Target, adenylyl-sulfate kinase from Staphylococcus carnosus: MVKSQNITWHDSEVTKNERQEKNGHKSVVLWFTGLSGSGKSTISVALEKALFERGVRSYRLDGDNIRHGLNNNLGFSPEDRKENIRRIGEVSKLLSDAGLITLTAFISPYREDRDHVREILEDGEFVEVYTKASVAACEERDPKQLYKKVRAGEIKNFTGIDAPYEAPEDPEIIVDTEENSVEEAVEQIIQYLEDQKVI

Starting minibinder: QPPRSADSYEEYLDDAVRRARRRYRGGDERGAKRILYEAVDDDDWYAAAALFNYLLRKVLEDR

Co-folded model of the target and the binder:
């Protein structure tokens, strides 16, 4: 029996499932969270390169480019910082629907805000990657010398010191950056994606 | 983009503060804040906000 040309499908509709089939991988949002200096940015940059070399279609959202573009009408109020996360979640959803593995690497300190992004995505589509490191370890690294200024009393309301960071309770991936190199962290994340049949 | 080394980044921020201070003293508060906003290296809006407020305080303290 010949399956007819369009009887089982919409001729003009391209679904997320069809994009994933053509790409040869599923789409997820890798949502990195962790303290400043925990390794989020470094690991996400290295992971993006590793995915690219494997032929995976990915895109990493750059917080500075977002701030100066999509979110250029937002300031630094608590309400605007919450709205920033919400918009990033919506962009991530669109990129995932377009067939990409999306990487975001923002502190996003509040569980409520991360959980909202989880809620707007499909089951299994939100992959929370917790870059776990103690404040002491992050402070020792201090790549931008921010912790030095915080301890001198110069910077106030800094996440993890005098502003909250709410660690994930049940993240899909925990990367202990005190115990693992960048390369080991990337391999751990790739192994997870393989185990979940994403890639 | 700001430099990534600790010494270079601190010098970059000090220069931004000096430029912003000149604008502020000249009556251009909006321009001063814009200089600081653009100078902040922000992997994250929370870290960026904290740094921005610190730099702004330095500009205002100089008179």
């Amino acid at each position: 029996m010949v399956k007819s040309q369009n009887i089982t499908w919409h001729d003009s509709e391209v679904t997320k499932n069809e994009r994933q089939e053509k790409n040869g991988h599923k789409s997820v949002v890798l949502w990195f969270t962790g303290l400043s200096g925990s390794g989020k940015s470094t690991i996400s940059v290295a992971l993006e390169k590793a995915l690219f070399e494997r032929g995976v279609r990915s895109y990493r959202l750059d917080g500075d480019n977002i701030r100066h573009g999509l979110n250029n009408n937002l300031g630094f109020s608590p309400e605007d910082r919450k709205e920033n996360i919400r918009r990033i979640g919506e962009v991530s959803k669109l990129l995932s629907d377009a067939g990409l593995i999306t990487l975001t690497a923002f502190i996003s300190p509040y569980r409520e805000d991360r959980d909202h992004v989880r809620e707007i995505l499909e089951d299994g589509e939100f992959v929370e990657v917790y870059t776990k490191a103690s404040v002491a370890a992050c402070e020792e690294r201090d790549p931008k010398q921010l912790y030095k200024k915080v301890r001198a009393g110069e910077i106030k309301n800094f996440t993890g010191i005098d502003a909250p960071y709410e660690a994930p309770e049940d993240p899909e991936i925990i990367v202990d950056t005190e115990e693992n190199s960048v390369e080991e962290a990337v391999e751990q994340i790739i192994q997870y994606l393989e185990d979940q049949k994403v890639i | 983009q700001p430099p990534r080394s600790a010494d270079s980044y601190e010098e970059y921020l000090d220069d931004a503060v000096r430029r912003a201070r000149r604008r502020y003293r000249g009556g251009d508060e909006r321009g001063a804040k814009r200089i600081l906003y653009e100078a902040v290296d922000d992997d994250d809006w929370y870290a960026a906000a904290a740094l921005f407020n610190y730099l702004l305080r330095k500009v205002l303290e100089d008179r």

All structures and effects on binding reported here were computational predictions, and none was measured.

## Variant 1: Y54M

In the prediction, Y54M appeared to boost binding. Binder Y54, in helix 3, had rested against target K149, E154 and I155 and hydrogen-bonded to E154. Methionine gave up the bond but kept the packing, suggesting that a flexible nonpolar chain suited this patch better than an aromatic ring with a hydroxyl. Y54M was carried forward.

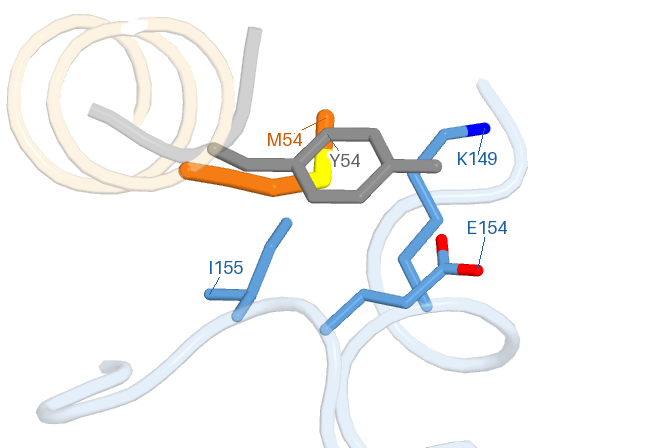
Y54M, with the old side chain in gray, the new one in orange, and target K149, E154 and I155 in blue. Dashes in these pictures mark polar contacts in a single prediction; the discussion ignores those that don't recur across predictions.

## Variant 2: Y37D, W45E, A47F

Together, Y37D, W45E and A47F made the modelled binder stick far less tightly, and they were discarded. Binder Y37 in helix 2 and W45 in helix 3 had both covered target R67 and F76, while A47 had grazed target I107 and L146. The variant could not be placed reliably. Replacing two aromatics with carboxylates probably stripped away important packing, although crowding at position 47 was also possible.

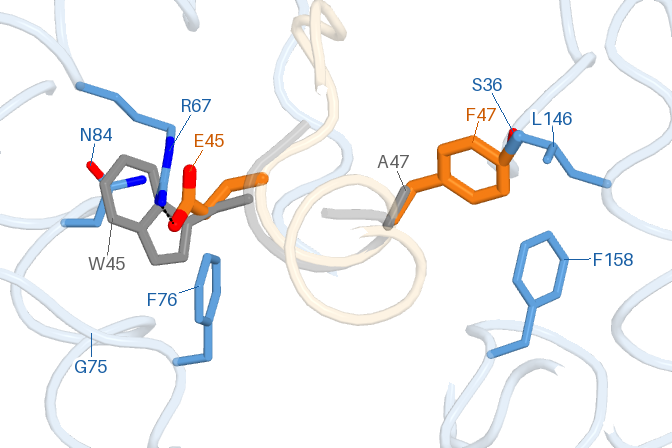
W45E and A47F, with target residues including R67, F76, L146 and F158.

## Variant 3: D43R

D43R was a large predicted regression from the running best and was not kept. Binder D43, in the loop before helix 3, had lain against target G63, near the like charge of D62. Arginine might have been expected to complement D62, yet no dependable binding geometry emerged. The site may have required a short or acidic side chain.

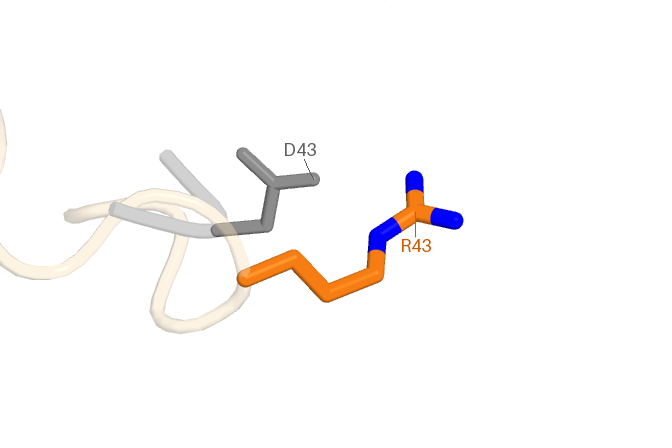
D43R, with the old binder laid onto the new pose and no target residue close enough to draw.

## Variant 4: V40P, Y46E

For V40P with Y46E, the computed verdict was a slight gain. In helix 3, binder Y46 had leaned on target R81, P109 and Y110; glutamate formed a salt bridge with R81 and contacted I107 and P109. In the loop, proline preserved the hydrogen bond from the backbone of position 40 to target R67. The new charge pair was a plausible contributor, though neither substitution was tested alone. Both entered the running best.

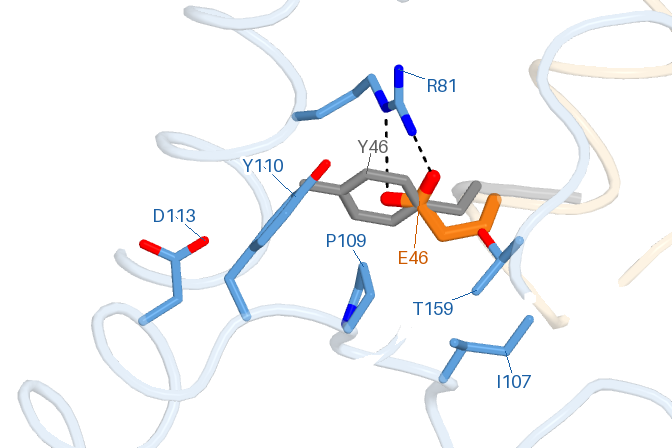
Y46E, with target residues including R81, I107, P109 and Y110.

## Variant 5: A6Y, W45T, R57E

With A6Y, W45T and R57E, predicted affinity stayed about where it was, and the running best was retained. Binder T45 lost tryptophan's reach to target R67, N71 and L74 but still met F76, R81 and N84, adding a possibly compensating hydrogen bond to N84. Binder position 57 traded a bond to the backbone of target E154 for a salt bridge with K156. Position 6 made no lasting contact in either form.

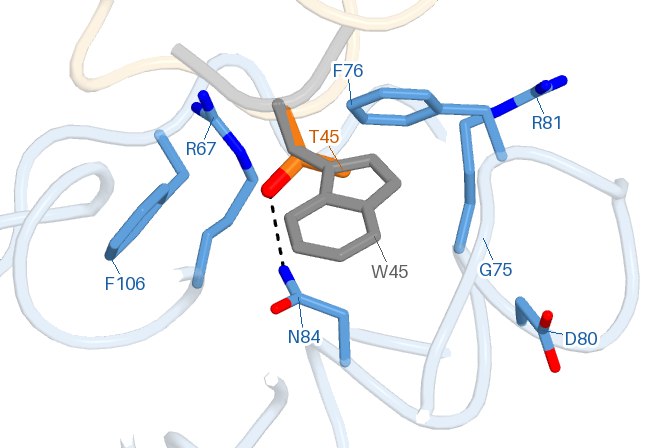
W45T, with target residues including R67, F76, R81 and N84.

## Variant 6: R34L, A50I

After R34L and A50I, the binder was predicted to bind far less readily, and both were dropped. Binder R34, in helix 2, had hydrogen-bonded to the target backbone at N72 and L74, while A50, in helix 3, had fitted against target I155 and F158. Leucine could not supply those bonds, and branched isoleucine may have overfilled the alanine site. Without a credible structure for the complex, the cause remained uncertain.

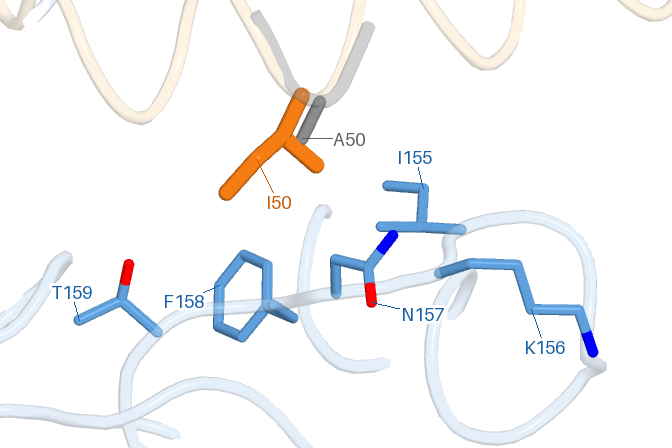
A50I, with target residues I155 through T159.

## Variant 7: D41N, W45L, A49L

D41N, W45L and A49L appeared to compromise modelled binding and were not adopted. Binder N41 removed a like-charge approach to target D64, and L49 in helix 3 reached target R81 as well as F76. Binder L45, however, lost contact with target R67, N71 and L74 without gaining the hydrogen bond that threonine had made. That uncompensated loss, or the added bulk at position 49, may have been responsible.

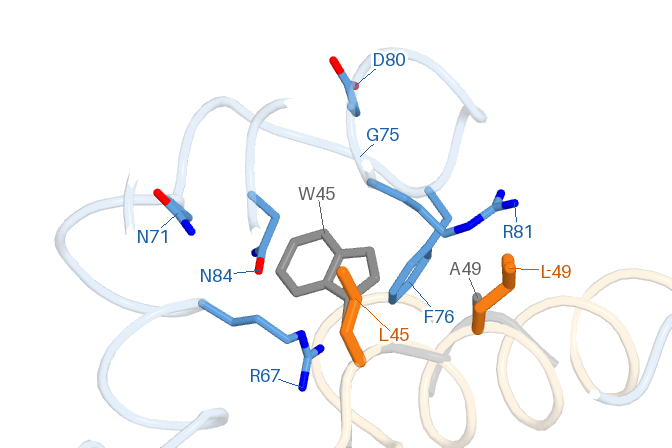
W45L and A49L, with target residues including R67, F76, R81 and N84.

## Variant 8: Y37H, W45Y

Y37H and W45Y left the modelled binder sticking about as before, so the running best stood. Binder H37 kept its contact with target F76 and bonds to R67 and L74, although its network was smaller. Binder Y45 covered less of the target than tryptophan but hydrogen-bonded to the backbone of G75 and R81. Rings able to form hydrogen bonds thus seemed adequate in this combination.

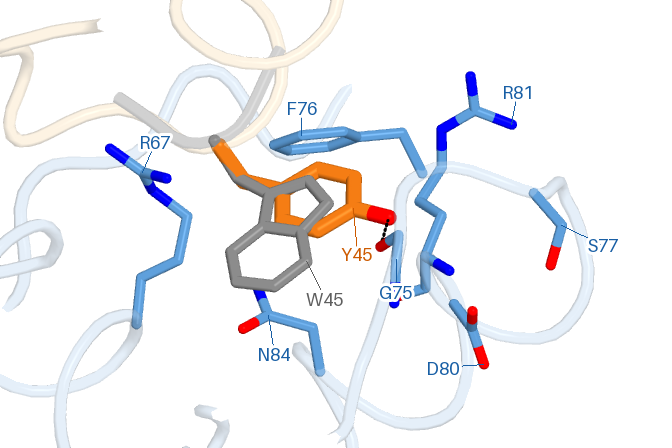
W45Y, with target residues including G75, F76, R81 and N84.

## Variant 9: E38Y, P40E, A50L

The combination of E38Y, P40E and A50L was a large computed step back and was rejected. Binder E38, in helix 2, had contacted target H68, the P40 backbone had bonded to target R67, and A50 had adjoined target I155 and F158. The new contacts could not be established. A second severe loss involving a larger residue at position 50 suggested limited room there, although other substitutions were present both times.

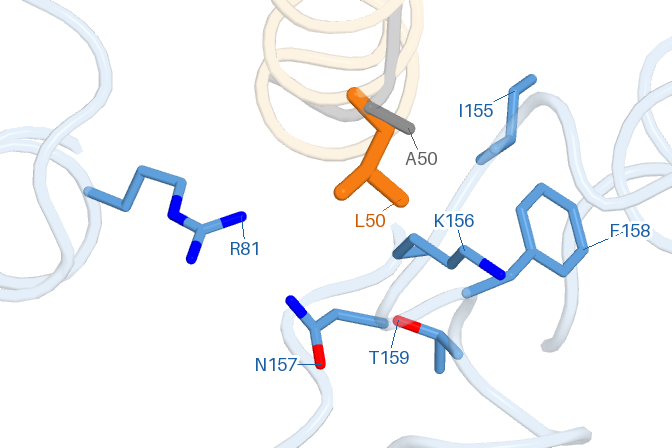
A50L, with target residues including R81, I155 and F158.

## Variant 10: D41R, D43N

D41R with D43N produced a large predicted loss, and neither was retained. Binder D41 had sat near the negative charge of target D64, while D43 had formed a hydrogen bond to target S41 and a salt bridge with K144. No trustworthy arrangement of the complex was found. Because asparagine is close to aspartate in size, the result hinted that charge mattered at position 43, but the arginine at 41 could also have been disruptive.

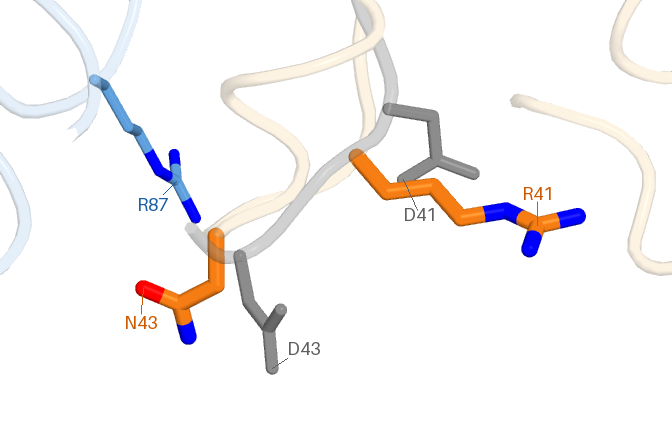
D43N and D41R, with the old binder laid onto the new pose and target R87 drawn.

## Variant 11: R34G

With R34G, computed affinity was essentially unchanged, and the substitution was not taken forward. Glycine removed the binder's side-chain hydrogen bonds to the target backbone at N72 and L74, while binder Y37 and E38 picked up contacts with target H68. The arginine's bonds were apparently dispensable or readily offset.

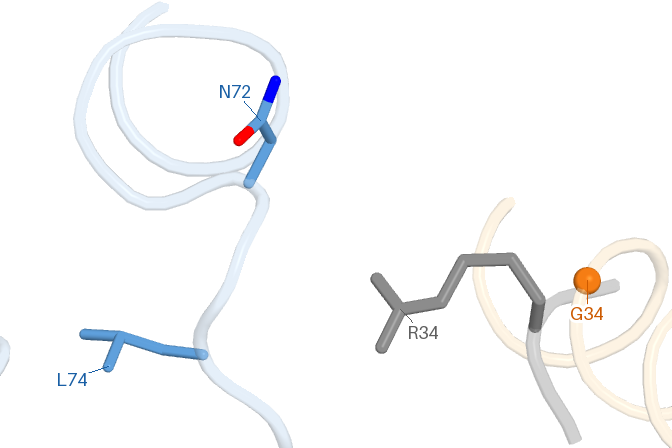
R34G, with target N72 and L74.

## Variant 12: R34M

Carrying R34M, the binder was expected to bind much as before, and R34 stayed in the running best. Methionine also lost the bonds to target N72 and L74 and found no stable contact of its own. Tolerance of both glycine and a long nonpolar chain made A50I the likelier cause of the loss in variant 6.

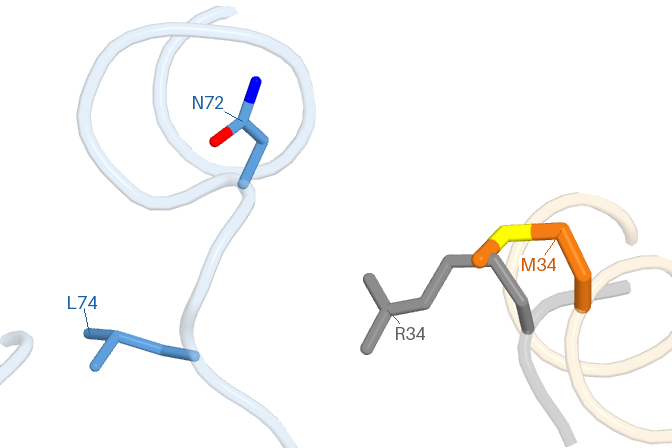
R34M, with target N72 and L74.

## Variant 13: P2R, A49G

P2R and A49G appeared to strengthen predicted binding, and both were carried forward. Near the binder's N-terminus, P2 had made no consistent contact; arginine formed a salt bridge with target D64 and lay against H68, despite approaching positively charged R67. Binder G49 only brushed target F76, where alanine had packed, and binder W45 regained a bond to the backbone of target G75. Either the new charge pair or the extra room beside F76 could have helped.

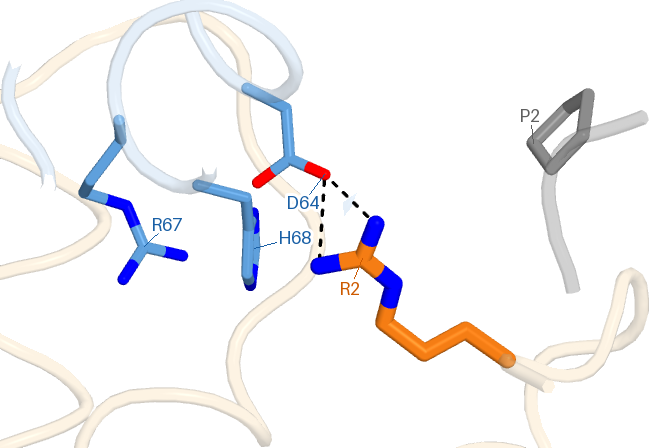
P2R, with the old binder laid onto the new pose and target D64, R67 and H68 drawn.

## Variant 14: G26A, D41F

G26A and D41F left the binder holding on about as tightly in the prediction, and they were set aside. Binder position 26, in helix 1, had no persistent contact before or after. F41 removed the like-charge pairing with target D64 but scarcely touched that residue, and its backbone no longer bonded to target K144. These effects may have cancelled.

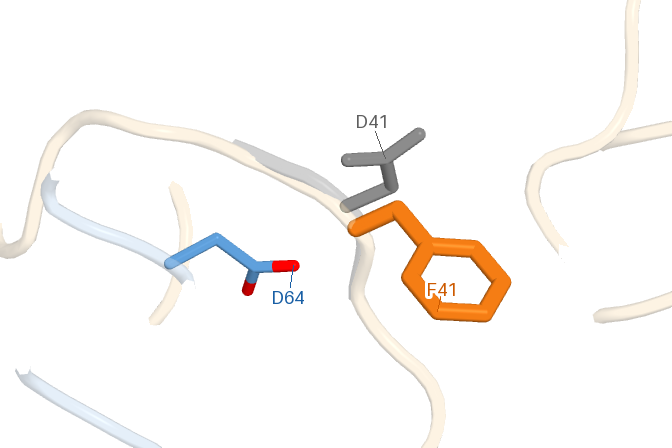
D41F, with target D64.

## Variant 15: E38D, D42V

E38D with D42V brought no clear computed change from the running best, which was kept. The shorter binder D38 largely withdrew from target H68. In the loop, V42 replaced a salt bridge to target K144 with packing against it. Binder D41 took over that salt bridge, which may explain why the charge at position 42 was expendable.

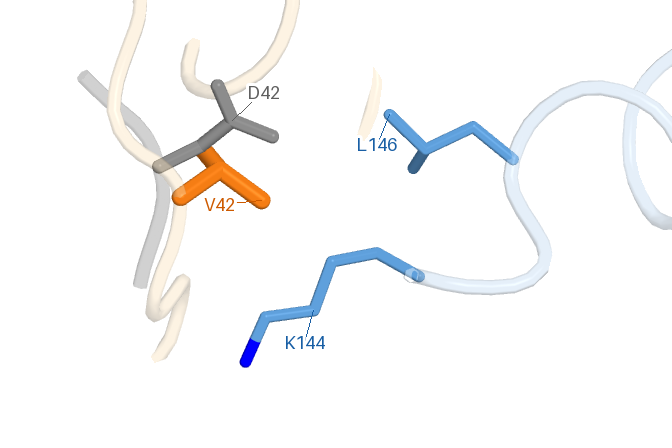
D42V, with target K144 and L146.

## Variant 16: D42V, A47V, F52Y

For D42V, A47V and F52Y, the predicted verdict was a slight gain, and all three joined the running best. In helix 3, binder A47 had only skimmed target L146, whereas valine packed against target F158. Binder Y52 stayed on target F76, and V42 exchanged its salt bridge for marginal contacts with target G63, D64 and K144. Added nonpolar contact at position 47 was a reasonable explanation, but it was not isolated.

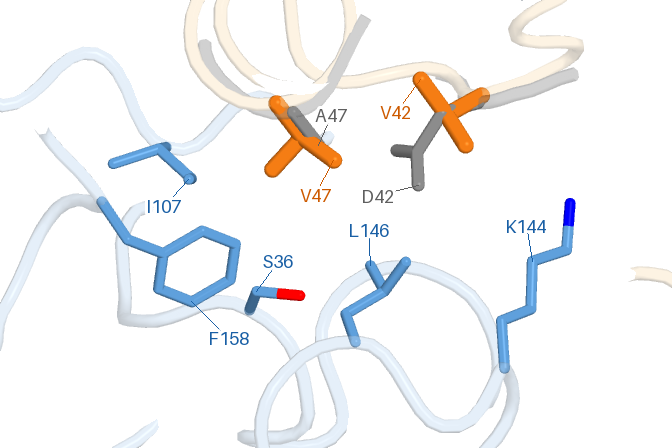
D42V and A47V, with target residues including K144, L146 and F158.

## Variant 17: Y37H, E38D

With Y37H and E38D, predicted affinity fell, and the pair was discarded. Binder H37 still met target R67, L74 and F76, but its backbone lost the hydrogen bond to R67. Binder D38 stayed against target H68 and gained a backbone bond to it. Each substitution had appeared earlier in a neutral variant, so tolerance at this end of helix 2 seemed to depend on the surrounding sequence.

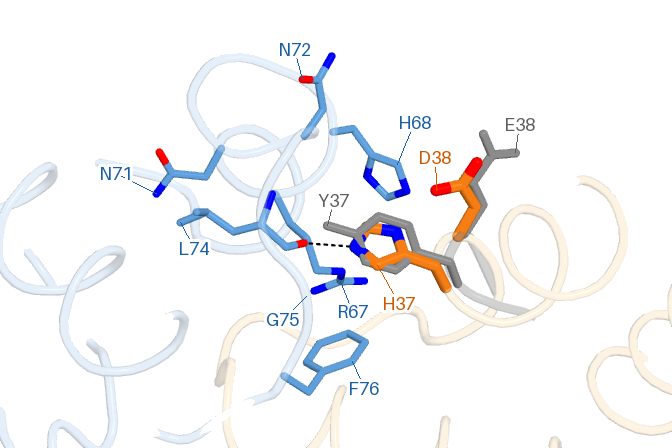
Y37H and E38D, with target residues including R67, H68, L74 and F76.

## Variant 18: Q1P, D7P, D41F

After Q1P, D7P and D41F, the binder was predicted to bind less readily, and none was kept. Binder positions 1 and 7 had no regular target contact in either form. F41 rested on target D64 and preserved the backbone bond to target K144. The contacts did not explain the loss; the prolines may have constrained the binder's N-terminal loop.

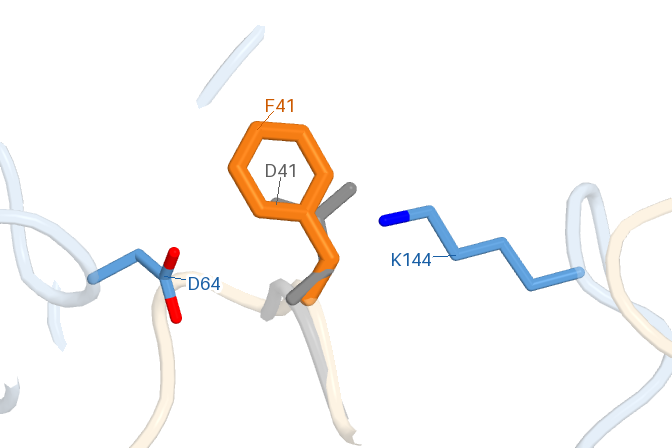
D41F, with target D64 and K144.

## Final design

Variant 16 was the best overall, carrying P2R, V40P, D42V, Y46E, A47V, A49G, F52Y and Y54M. Its predicted binding was far better than that of the starting design, with moderate confidence in the modelled interface.

Final sequence: QRPRSADSYEEYLDDAVRRARRRYRGGDERGAKRILYEAPDVDDWEVAGALYNMLLRKVLEDR

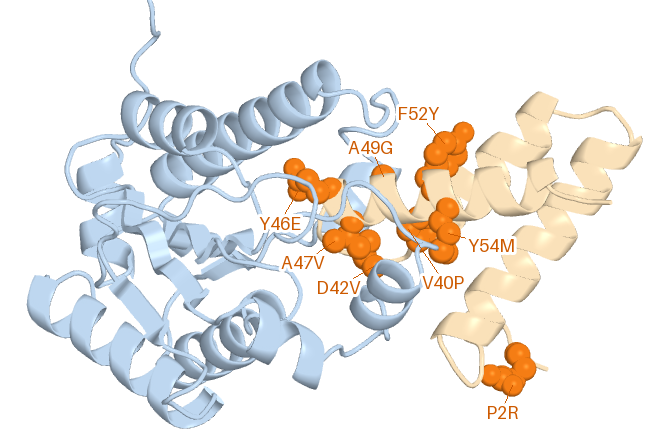
The final complex, with the target in pale blue, the binder in pale orange and side chains that differ from the start as orange spheres.

## What the predictions favored

The predictions favored aromatic coverage of target F76 by binder Y37, W45 and Y52, with Y37 and W45 also lying against target R67 and bonding to the nearby backbone. At position 45, hydrogen-bonding threonine and tyrosine appeared in neutral variants, whereas leucine and glutamate appeared in poorer ones.

Acidic side chains were favored at binder positions 43 and, more tentatively, 46, beside target G63 and R81 respectively. Binder D44 and E10 paired with target K40 and K149 but were never varied. Along target K149 to F158, modest nonpolar residues were preferred: methionine at binder position 54, the only gain traced to a single substitution, and, less certainly, valine at 47 and alanine at 50. Positions 34 and 42 tolerated loss of their charge.

The clearest change to avoid was arginine in place of binder D43. Evidence from combined substitutions also argued against neutralizing D43, enlarging positions 49 or 50, and replacing both Y37 and W45 with acidic residues.